Biochemist: What is the target?

Structural biologist: The copper resistance protein CopZ, or possibly one domain of it, paired with a 78-residue minibinder. Every structure and outcome here is a prediction, with no binding measurements behind it.

Biochemist: The target sequence is: MRRVAATALLAAGALALAGCGTGSDSGSGSGSGDSGADLSVSGAYMPQPVSDSMAAGFLTVTNDGDEAAELTSITSQIGQVTLHETVDSAMREMTDAEVPAHGRLVFESGANHLMFEKLKRKPKQGETVEIELHFAGTDPVTVEMPVKPATYRPASGH

The binder starts as: DRIERFIREFERDALPLYSRRRQREFRRAFRLFREADRNGLIRVTYRIRGRTYVISGDDEDDFYKSFWYFMQTILPLL

Structure prediction before any mutation:
């Protein structure tokens, strides 16, 4: 008789029944209650430019949140700001930049950088330049960039 | 024209802050960029300390920005 197999398999079938809350578990819609970006900015600075019309800027954006954030623009009262990347030793303008979940977006010399153009005044070391970082679907972040000597070397970020 | 103006400003205001060795490195860059500007080129290759840097743009404006960035931020920190 196959009742021995039926007895053991019925117990396993009861476990399958216990796991069959799957239909009711369709409440597995969208339930990330702790998700979101958690953005901060560090290491911001601007080397004092030689020219009176352009400057560069550097900073790091850190995201401690569970969702990536998209940096869509940067604004400043002193001029127009564009983002640039280095690809195969050539610079080109970025249109958008992502800050990965639990990651960073780094702007440093020889890699990504901010370019300030059409400056309304020439930045001098010892001054600060205020910028506003705009992210998709979140409040902007305001950052003060100290103007450093043209020969300034930032500490290693490692 | 913008390149020549930048170079004159750099020679006046920044170049004296550097050692003679660094000044020679900057002046070599100046010669390359002046030649490129004179010939209407939008690409320069600069070699220093065993590394090669390509400074280029899609047009004269982008080339000037790449030149500016190289001279103002990259080369000084090498």
């Amino acid at each position: 008789m196959r009742r021995v197999a039926a007895t053991a398999l019925l117990a396993a079938g009861a476990l399958a029944l216990a796991g069959c809350g799957t239909g009711s578990d369709s409440g597995s819609g969208s339930g990330s209650g702790d998700s979101g970006a958690d953005l901060s900015v560090s290491g911001a600075y601007m080397p004092q430019p030689v020219s009176d019309s352009m400057a560069a800027g550097f900073l790091t954006v850190t995201n401690d949140g569970d969702e990536a954030a998209e940096l869509t623009s940067i604004t400043s009262q002193i001029g127009q700001v564009t983002l640039h990347e280095t690809v195969d030793s050539a610079m080109r303008e970025m249109t958008d930049a992502e800050v990965p979940a639990h990651g960073r977006l780094v702007f440093e010399s020889g890699a990504n950088h901010l370019m300030f153009e059409k400056l309304k005044r020439k930045p001098k070391q010892g001054e600060t330049v205020e910028i506003e970082l705009h992210f998709a679907g979140t409040d902007p972040v305001t950052v003060e960039m100290p103007v450093k000597p043209a020969t300034y070397r930032p500490a290693s970020g490692h | 024209d913008r390149i020549e103006r930048f170079i004159r400003e750099f020679e006046r205001d920044a170049l004296p802050l550097y050692s003679r060795r660094r000044q020679r490195e900057f002046r070599r860059a100046f010669r390359l960029f002046r030649e490129a500007d004179r010939n209407g080129l939008i690409r320069v290759t600069y070699r220093i300390r065993g590394r090669t840097y390509v400074i280029s743009g899609d047009d004269e404006d982008d080339f000037y920005k790449s030149f500016w960035y190289f001279m103002q931020t990259i080369l000084p920190l090498l």

Where do they meet?

Structural biologist: Binder helix 3 lies across target strand residues Met54, Ala56, Phe58, Met91, His113, Met115 and Glu117, and reaches loops around Ser109 and Arg153. Binder helix 1 meets the target's Val50 loop.

Biochemist: Each mutant is compared with the parent, the best design so far. What do the binder replacements Phe6→Tyr, Glu9→Leu and Gln72→Met do?

Structural biologist: The mutant matches the parent in silico, so the parent stays. Met72 gives up glutamine's hydrogen bonds to the target backbone at Gln48 and Val50. Tyr6 and Leu9 both rest against target Val50 and Ser51, perhaps compensating.

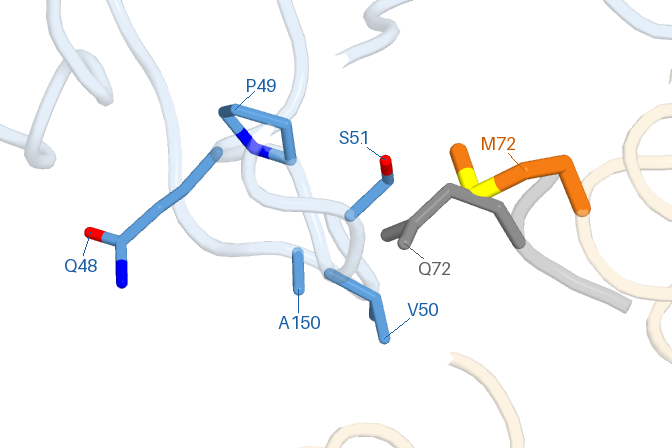
Gln72→Met near target Gln48 and Val50, with the old side chain gray, the new orange and target residues blue. Only one of the repeated predictions is pictured each time, with dashes for its possible hydrogen bonds; only those that persist from model to model count as bonds in the text.

Biochemist: And Trp68→Thr, Gln72→Glu and Leu77→Gln?

Structural biologist: This underperforms in silico. Trp68 covers target Met54, Ala55, Ala56 and Met115 and hydrogen-bonds to Ser51, whereas little threonine hardly reaches. Glu72 still bonds to the target's Val50 loop, while Gln77 trades target Arg153 for Ser109. No single cause stands out.

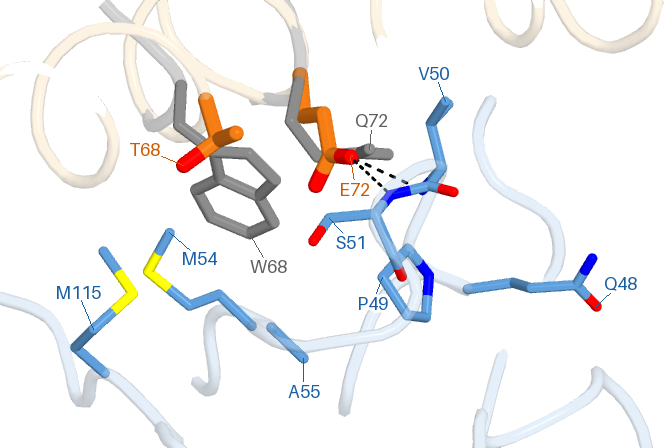
Gln72→Glu and Trp68→Thr near target Val50 and Met54.

Biochemist: What about Phe10→Pro, Ser66→His and Ile74→Leu?

Structural biologist: Together they underperform in silico. His66 gains contact with target Met91 and Leu74 with Gly110, but both Pro10 and binder Phe6 lose their hold on target Val50. Proline cannot donate a backbone hydrogen bond and may distort helix 1.

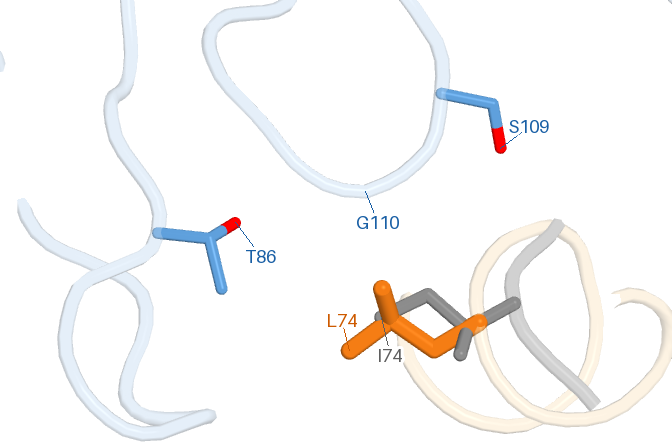
Ile74→Leu near target Ser109 and Gly110.

Biochemist: Ile42→Tyr, Val54→Ser and Trp68→Arg?

Structural biologist: The mutant underperforms badly in silico, with no reliable placement on the target. Binder Ile42 and Val54 make little contact originally. Arginine may be unwelcome on the greasy target patch under Trp68, though the other replacements could disturb the binder's fold.

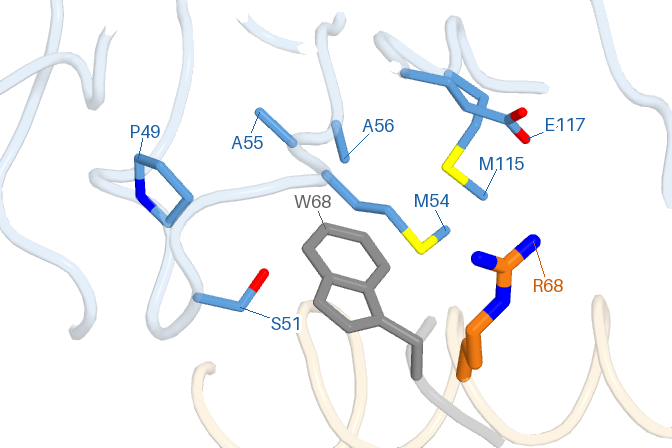
Trp68→Arg near target Met54 and Met115.

Biochemist: How do Trp68→Leu, Tyr69→Thr and Gln72→Thr fare?

Structural biologist: They underperform severely in silico, leaving the complex uncertain. The parent's Tyr69 lies against target Ala56, Phe58, Met91 and His113 and hydrogen-bonds to the Gly110 backbone. Threonine probably cannot fill that space, and its neighbors shrink too.

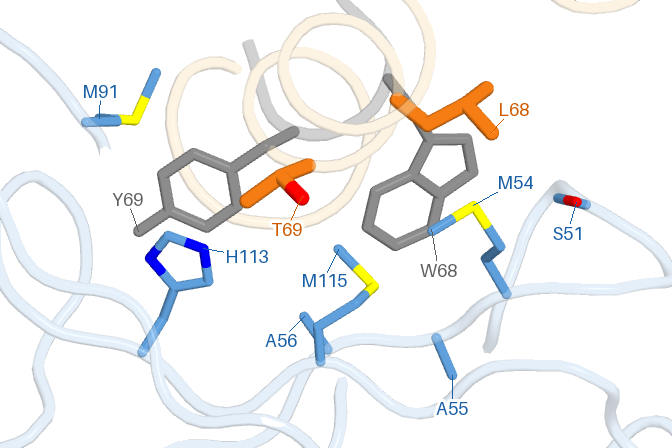
Tyr69→Thr and Trp68→Leu near target Ala56 and Met91.

Biochemist: Ser56→Leu, Gln72→Val and Thr73→Met?

Structural biologist: In silico, this underperforms. Val72 has no polar group to keep glutamine's hydrogen bonds. Met73 reaches target Phe58, Ser109 and His113, but binder Tyr69 loses target Ala56 and Phe58, possibly through crowding. Leu56 stays peripheral.

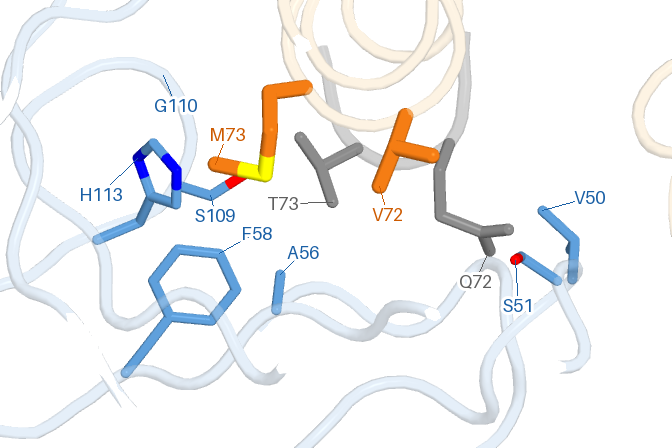
Thr73→Met and Gln72→Val near target Phe58 and Val50.

Biochemist: Suppose we take Tyr18→Leu, Tyr69→His and Gln72→Tyr.

Structural biologist: That underperforms by a wide margin in silico, without a trustworthy binding geometry. The parent's Tyr18 rests on target Thr151. Histidine is shorter and more polar than Tyr69, and Tyr72 may be too bulky beside target Pro49.

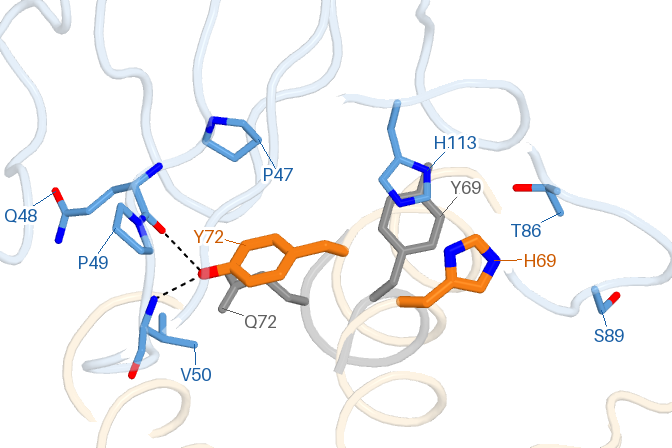
Tyr69→His and Gln72→Tyr near target His113 and Pro49.

Biochemist: Phe10→Met, Lys65→Phe and Leu77→Asp?

Structural biologist: The mutant heavily underperforms in silico and cannot be placed reliably. Lys65 lays its hydrocarbon stem on target Met54 and forms a salt bridge with Glu117, which phenylalanine cannot do. The residues meeting target Val50 and Arg153 also change, so the cause is unclear.

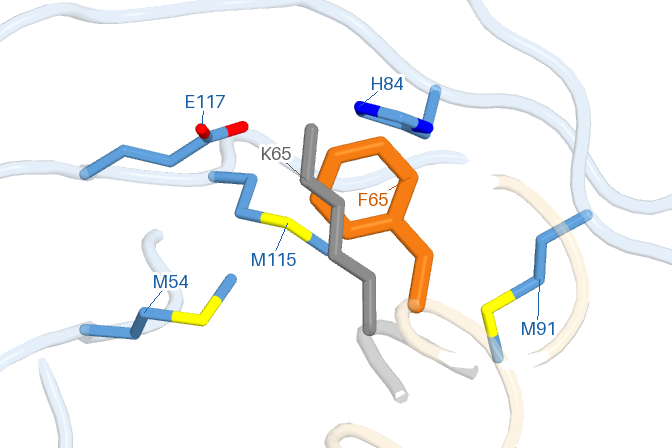
Lys65→Phe near target Met54 and Glu117.

Biochemist: What follows from Glu9→Tyr, Gln72→Thr and Ile74→Lys?

Structural biologist: They underperform sharply in silico. Tyr9 finds target Asp52, but Thr72 only grazes target Val50, apparently too short for glutamine's bonds, and Lys74 makes no lasting contact. Binder Tyr69 also slips off target Ala56 and Phe58.

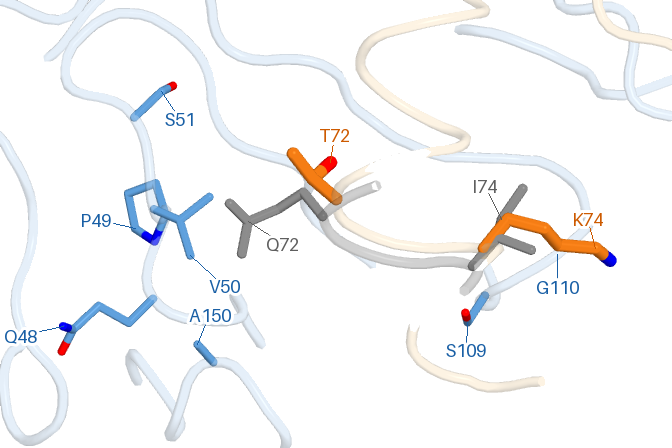
Gln72→Thr and Ile74→Lys near target Val50 and Gly110.

Biochemist: And Glu9→Thr, Ser66→Leu and Trp68→Glu?

Structural biologist: This set underperforms in silico. Thr9 gains target Val50 and Leu66 gains Met91. Glu68 keeps the hydrogen bond to target Ser51 but brings a charge against nonpolar Met54, which may be costly. Binder Tyr64 loses that methionine as well.

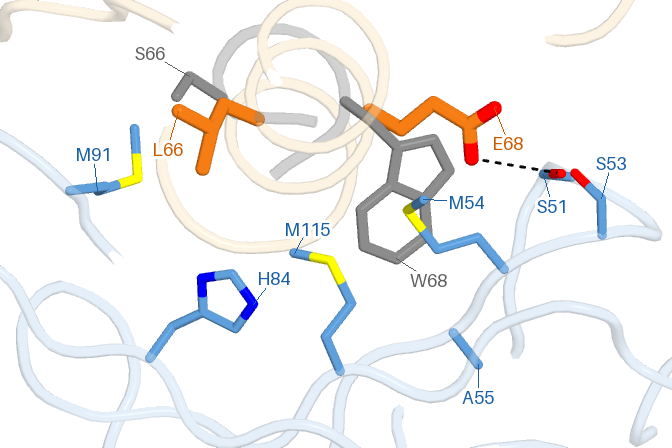
Trp68→Glu and Ser66→Leu near target Met54 and Met91.

Biochemist: Tyr18→Gln, Lys65→Tyr and Gln72→Val?

Structural biologist: The result underperforms greatly in silico, and no dependable complex emerges. Again an aromatic ring replaces the charge facing target Glu117. That suggests lysine matters, although the side chains meeting target Thr151 and the Val50 loop change too.

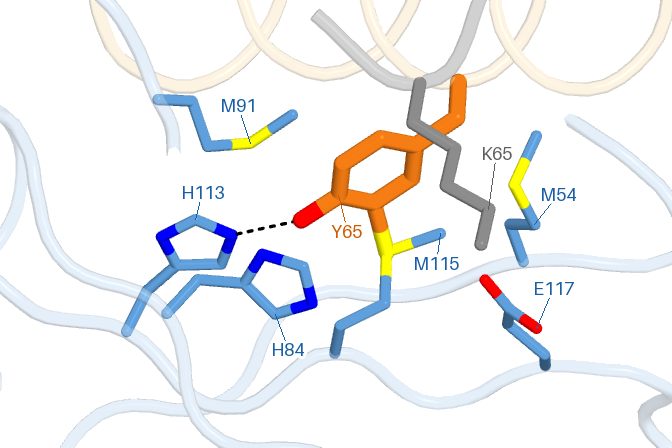
Lys65→Tyr near target Glu117.

Biochemist: How about Asp37→Glu, Trp68→Thr and Leu77→Arg?

Structural biologist: This outperforms the parent in silico and replaces it, carrying all three replacements forward. Leu77 meets only target Arg153. The long, polar Arg77 also lies along target Tyr45, Ala150 and Thr151, hydrogen-bonding to Tyr45 and the Tyr152 backbone. That plausibly drives the gain, though it is not tested alone. Glu37 stays off the interface, and Thr68 keeps only target Met54, so tryptophan is dispensable here.

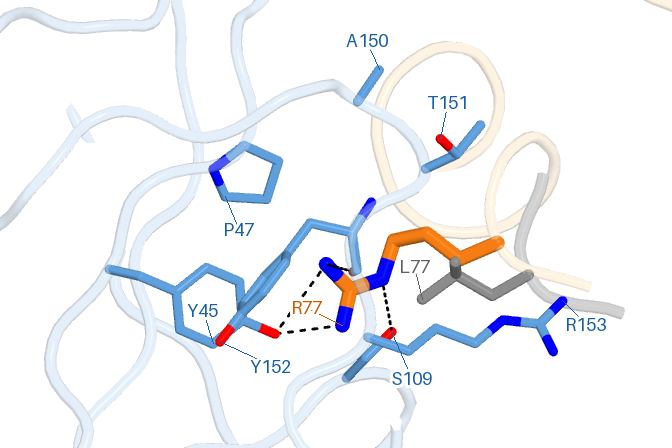
Leu77→Arg near target Tyr45 and Tyr152.

Biochemist: On that parent, what do Ala14→Tyr, Gln72→Ala and Leu78→Asn do?

Structural biologist: They markedly underperform in silico, with the binder's position unresolved. Alanine cannot make this parent's hydrogen bonds from Gln72 to the target backbone at Val50, Ser51 and Met54. Tyr14 might also crowd target Val50, and Asn78 alters the terminus beside target Arg153.

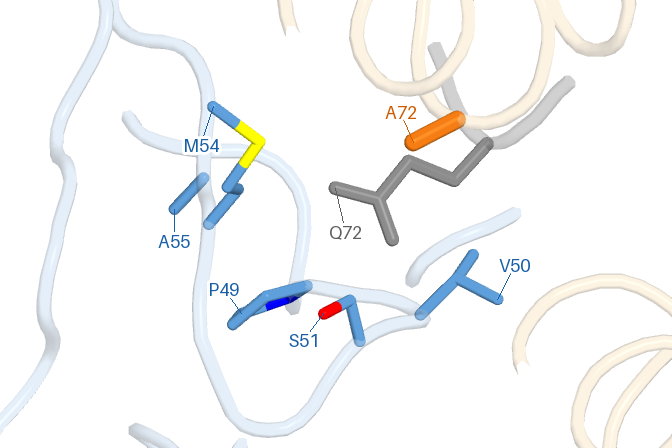
Gln72→Ala near target Val50 and Ser51.

Biochemist: Tyr18→Glu, Thr73→Val and Ile74→His?

Structural biologist: In silico, the mutant underperforms drastically. Glu18 largely loses the ring's contact with target Thr151. Val73 keeps target Phe58 but not Ala56, His74 gains target Gly110, and binder Arg77 leaves target Tyr45. Which change matters is uncertain.

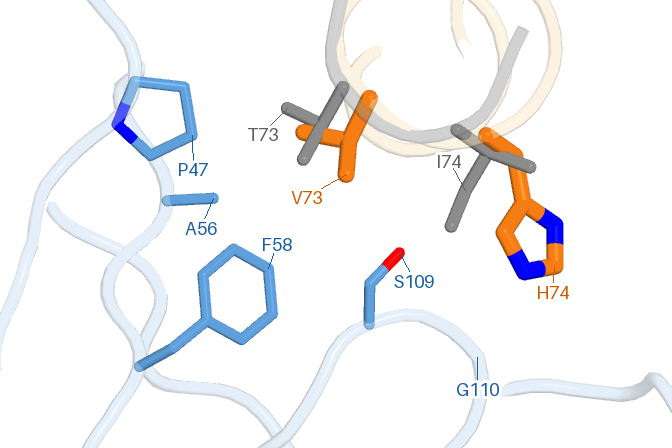
Thr73→Val and Ile74→His near target Phe58 and Gly110.

Biochemist: Glu9→Tyr, Thr52→His and Leu78→Asp?

Structural biologist: These underperform steeply in silico. Tyr9 and His52 remain marginal, like the residues they replace. Asp78 loses Leu78's backbone hydrogen bond to target Arg153, and binder Arg77 lies less closely against target Tyr45 and Thr151. Those changes hardly explain so large a drop.

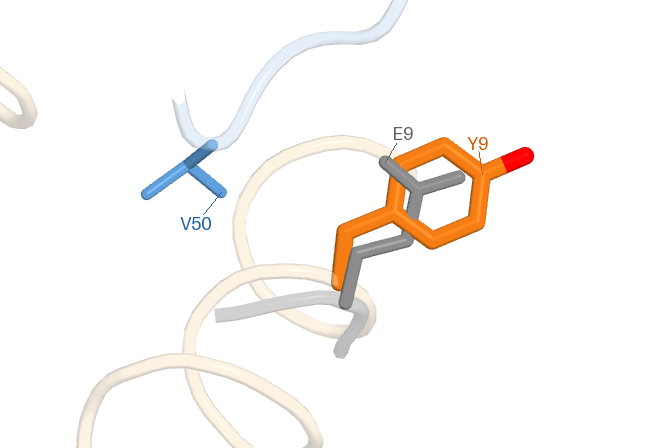
Glu9→Tyr near target Val50.

Biochemist: What happens with Phe10→Val, Val54→Phe and Tyr69→His?

Structural biologist: The mutant strongly underperforms in silico, yielding no credible arrangement. The parent's Tyr69 nestles among target Ala56, Met91, His113 and Met115, and every mutant lacking it fares this way, suggesting it is an anchor. However, the residues meeting target Val50 and Ser89 change too.

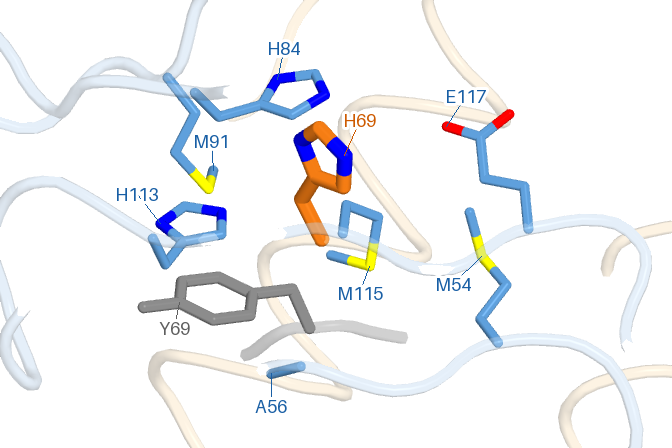
Tyr69→His near target Met91, His113 and Met115.

Biochemist: Ser56→Ala, Thr73→Tyr and Arg77→Phe?

Structural biologist: The combination underperforms in silico. Tyr73 adds contact with target Pro47 and a hydrogen bond to the Ala56 backbone, while binder Ala56 stays clear of the target. Phe77 retains only target Arg153, and losing arginine's hydrogen bonds may outweigh the gains.

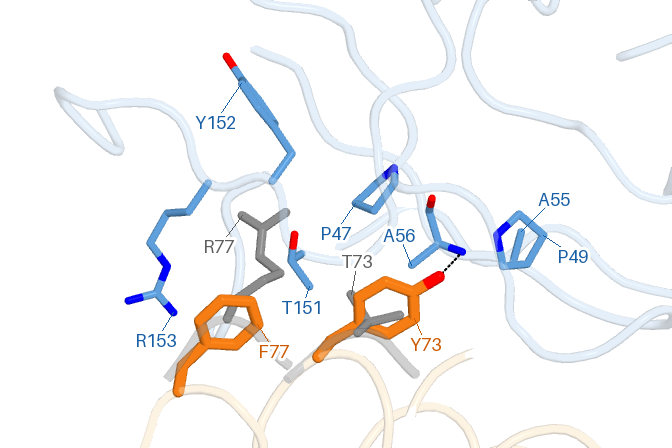
Arg77→Phe and Thr73→Tyr near target Tyr152 and Pro47.

Biochemist: And Glu9→Asp, Gln72→Glu and Thr73→Gly?

Structural biologist: This outperforms in silico and becomes the parent. Glu72 keeps hydrogen bonds to the target backbone at Val50 and Ser51, and Asp9 remains marginal. Gly73 gives up target Ala56 and Phe58 but bonds through its backbone to target Ser109. Removing that side chain may let the binder settle differently: its Leu17, Thr52 and Ser66 gain target Thr151, Ser89 and Met91, respectively. Binder Arg77 leaves target Tyr45 and Thr151, so those contacts seem optional.

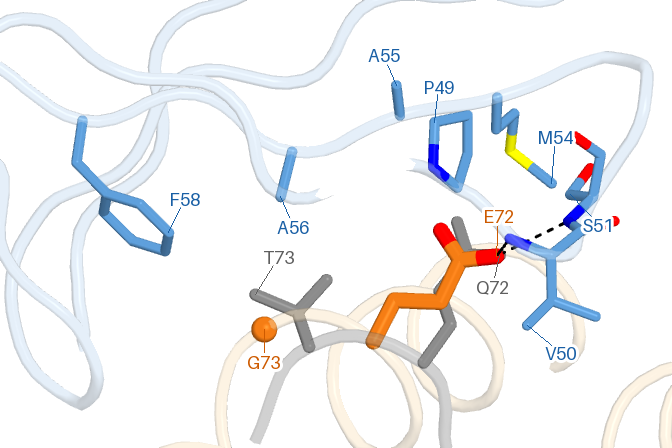
Gln72→Glu and Thr73→Gly near target Val50 and Phe58.

Biochemist: Which design is best overall?

Structural biologist: That one, carrying Glu9→Asp, Asp37→Glu, Trp68→Thr, Gln72→Glu, Thr73→Gly and Leu77→Arg. It far outperforms the starting design in silico, with a confidently predicted interface. Its sequence is: DRIERFIRDFERDALPLYSRRRQREFRRAFRLFREAERNGLIRVTYRIRGRTYVISGDDEDDFYKSFTYFMEGILPRL

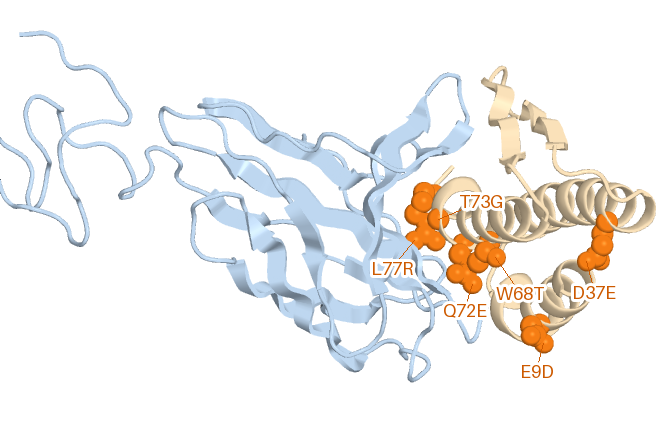
The final complex, with the target pale blue, the binder pale orange and side chains differing from the start as orange spheres.

Biochemist: What does this target want from a binder?

Structural biologist: The predictions favor a helix 3 with tyrosine at 69 in the target's Phe58, Met91 and His113 patch, lysine at 65 facing target Glu117, and arginine at 77 bonding to the target backbone around Tyr152. Binder position 72 suits glutamate or glutamine reaching the target's Val50 loop, although methionine is tolerated in one mutant. Positions 68 and 73 can be small. Around the edge, binder Phe6 and Phe10 cover target Val50, Tyr18 meets target Thr151, and strand 2 hydrogen-bonds to target Ser89.

The predictions disfavor shrinking binder Tyr69, aromatics at 65, charges at 68, short side chains at 72, bulk at 73 and proline at 10. Since replacements always come in groups, these preferences remain inferences.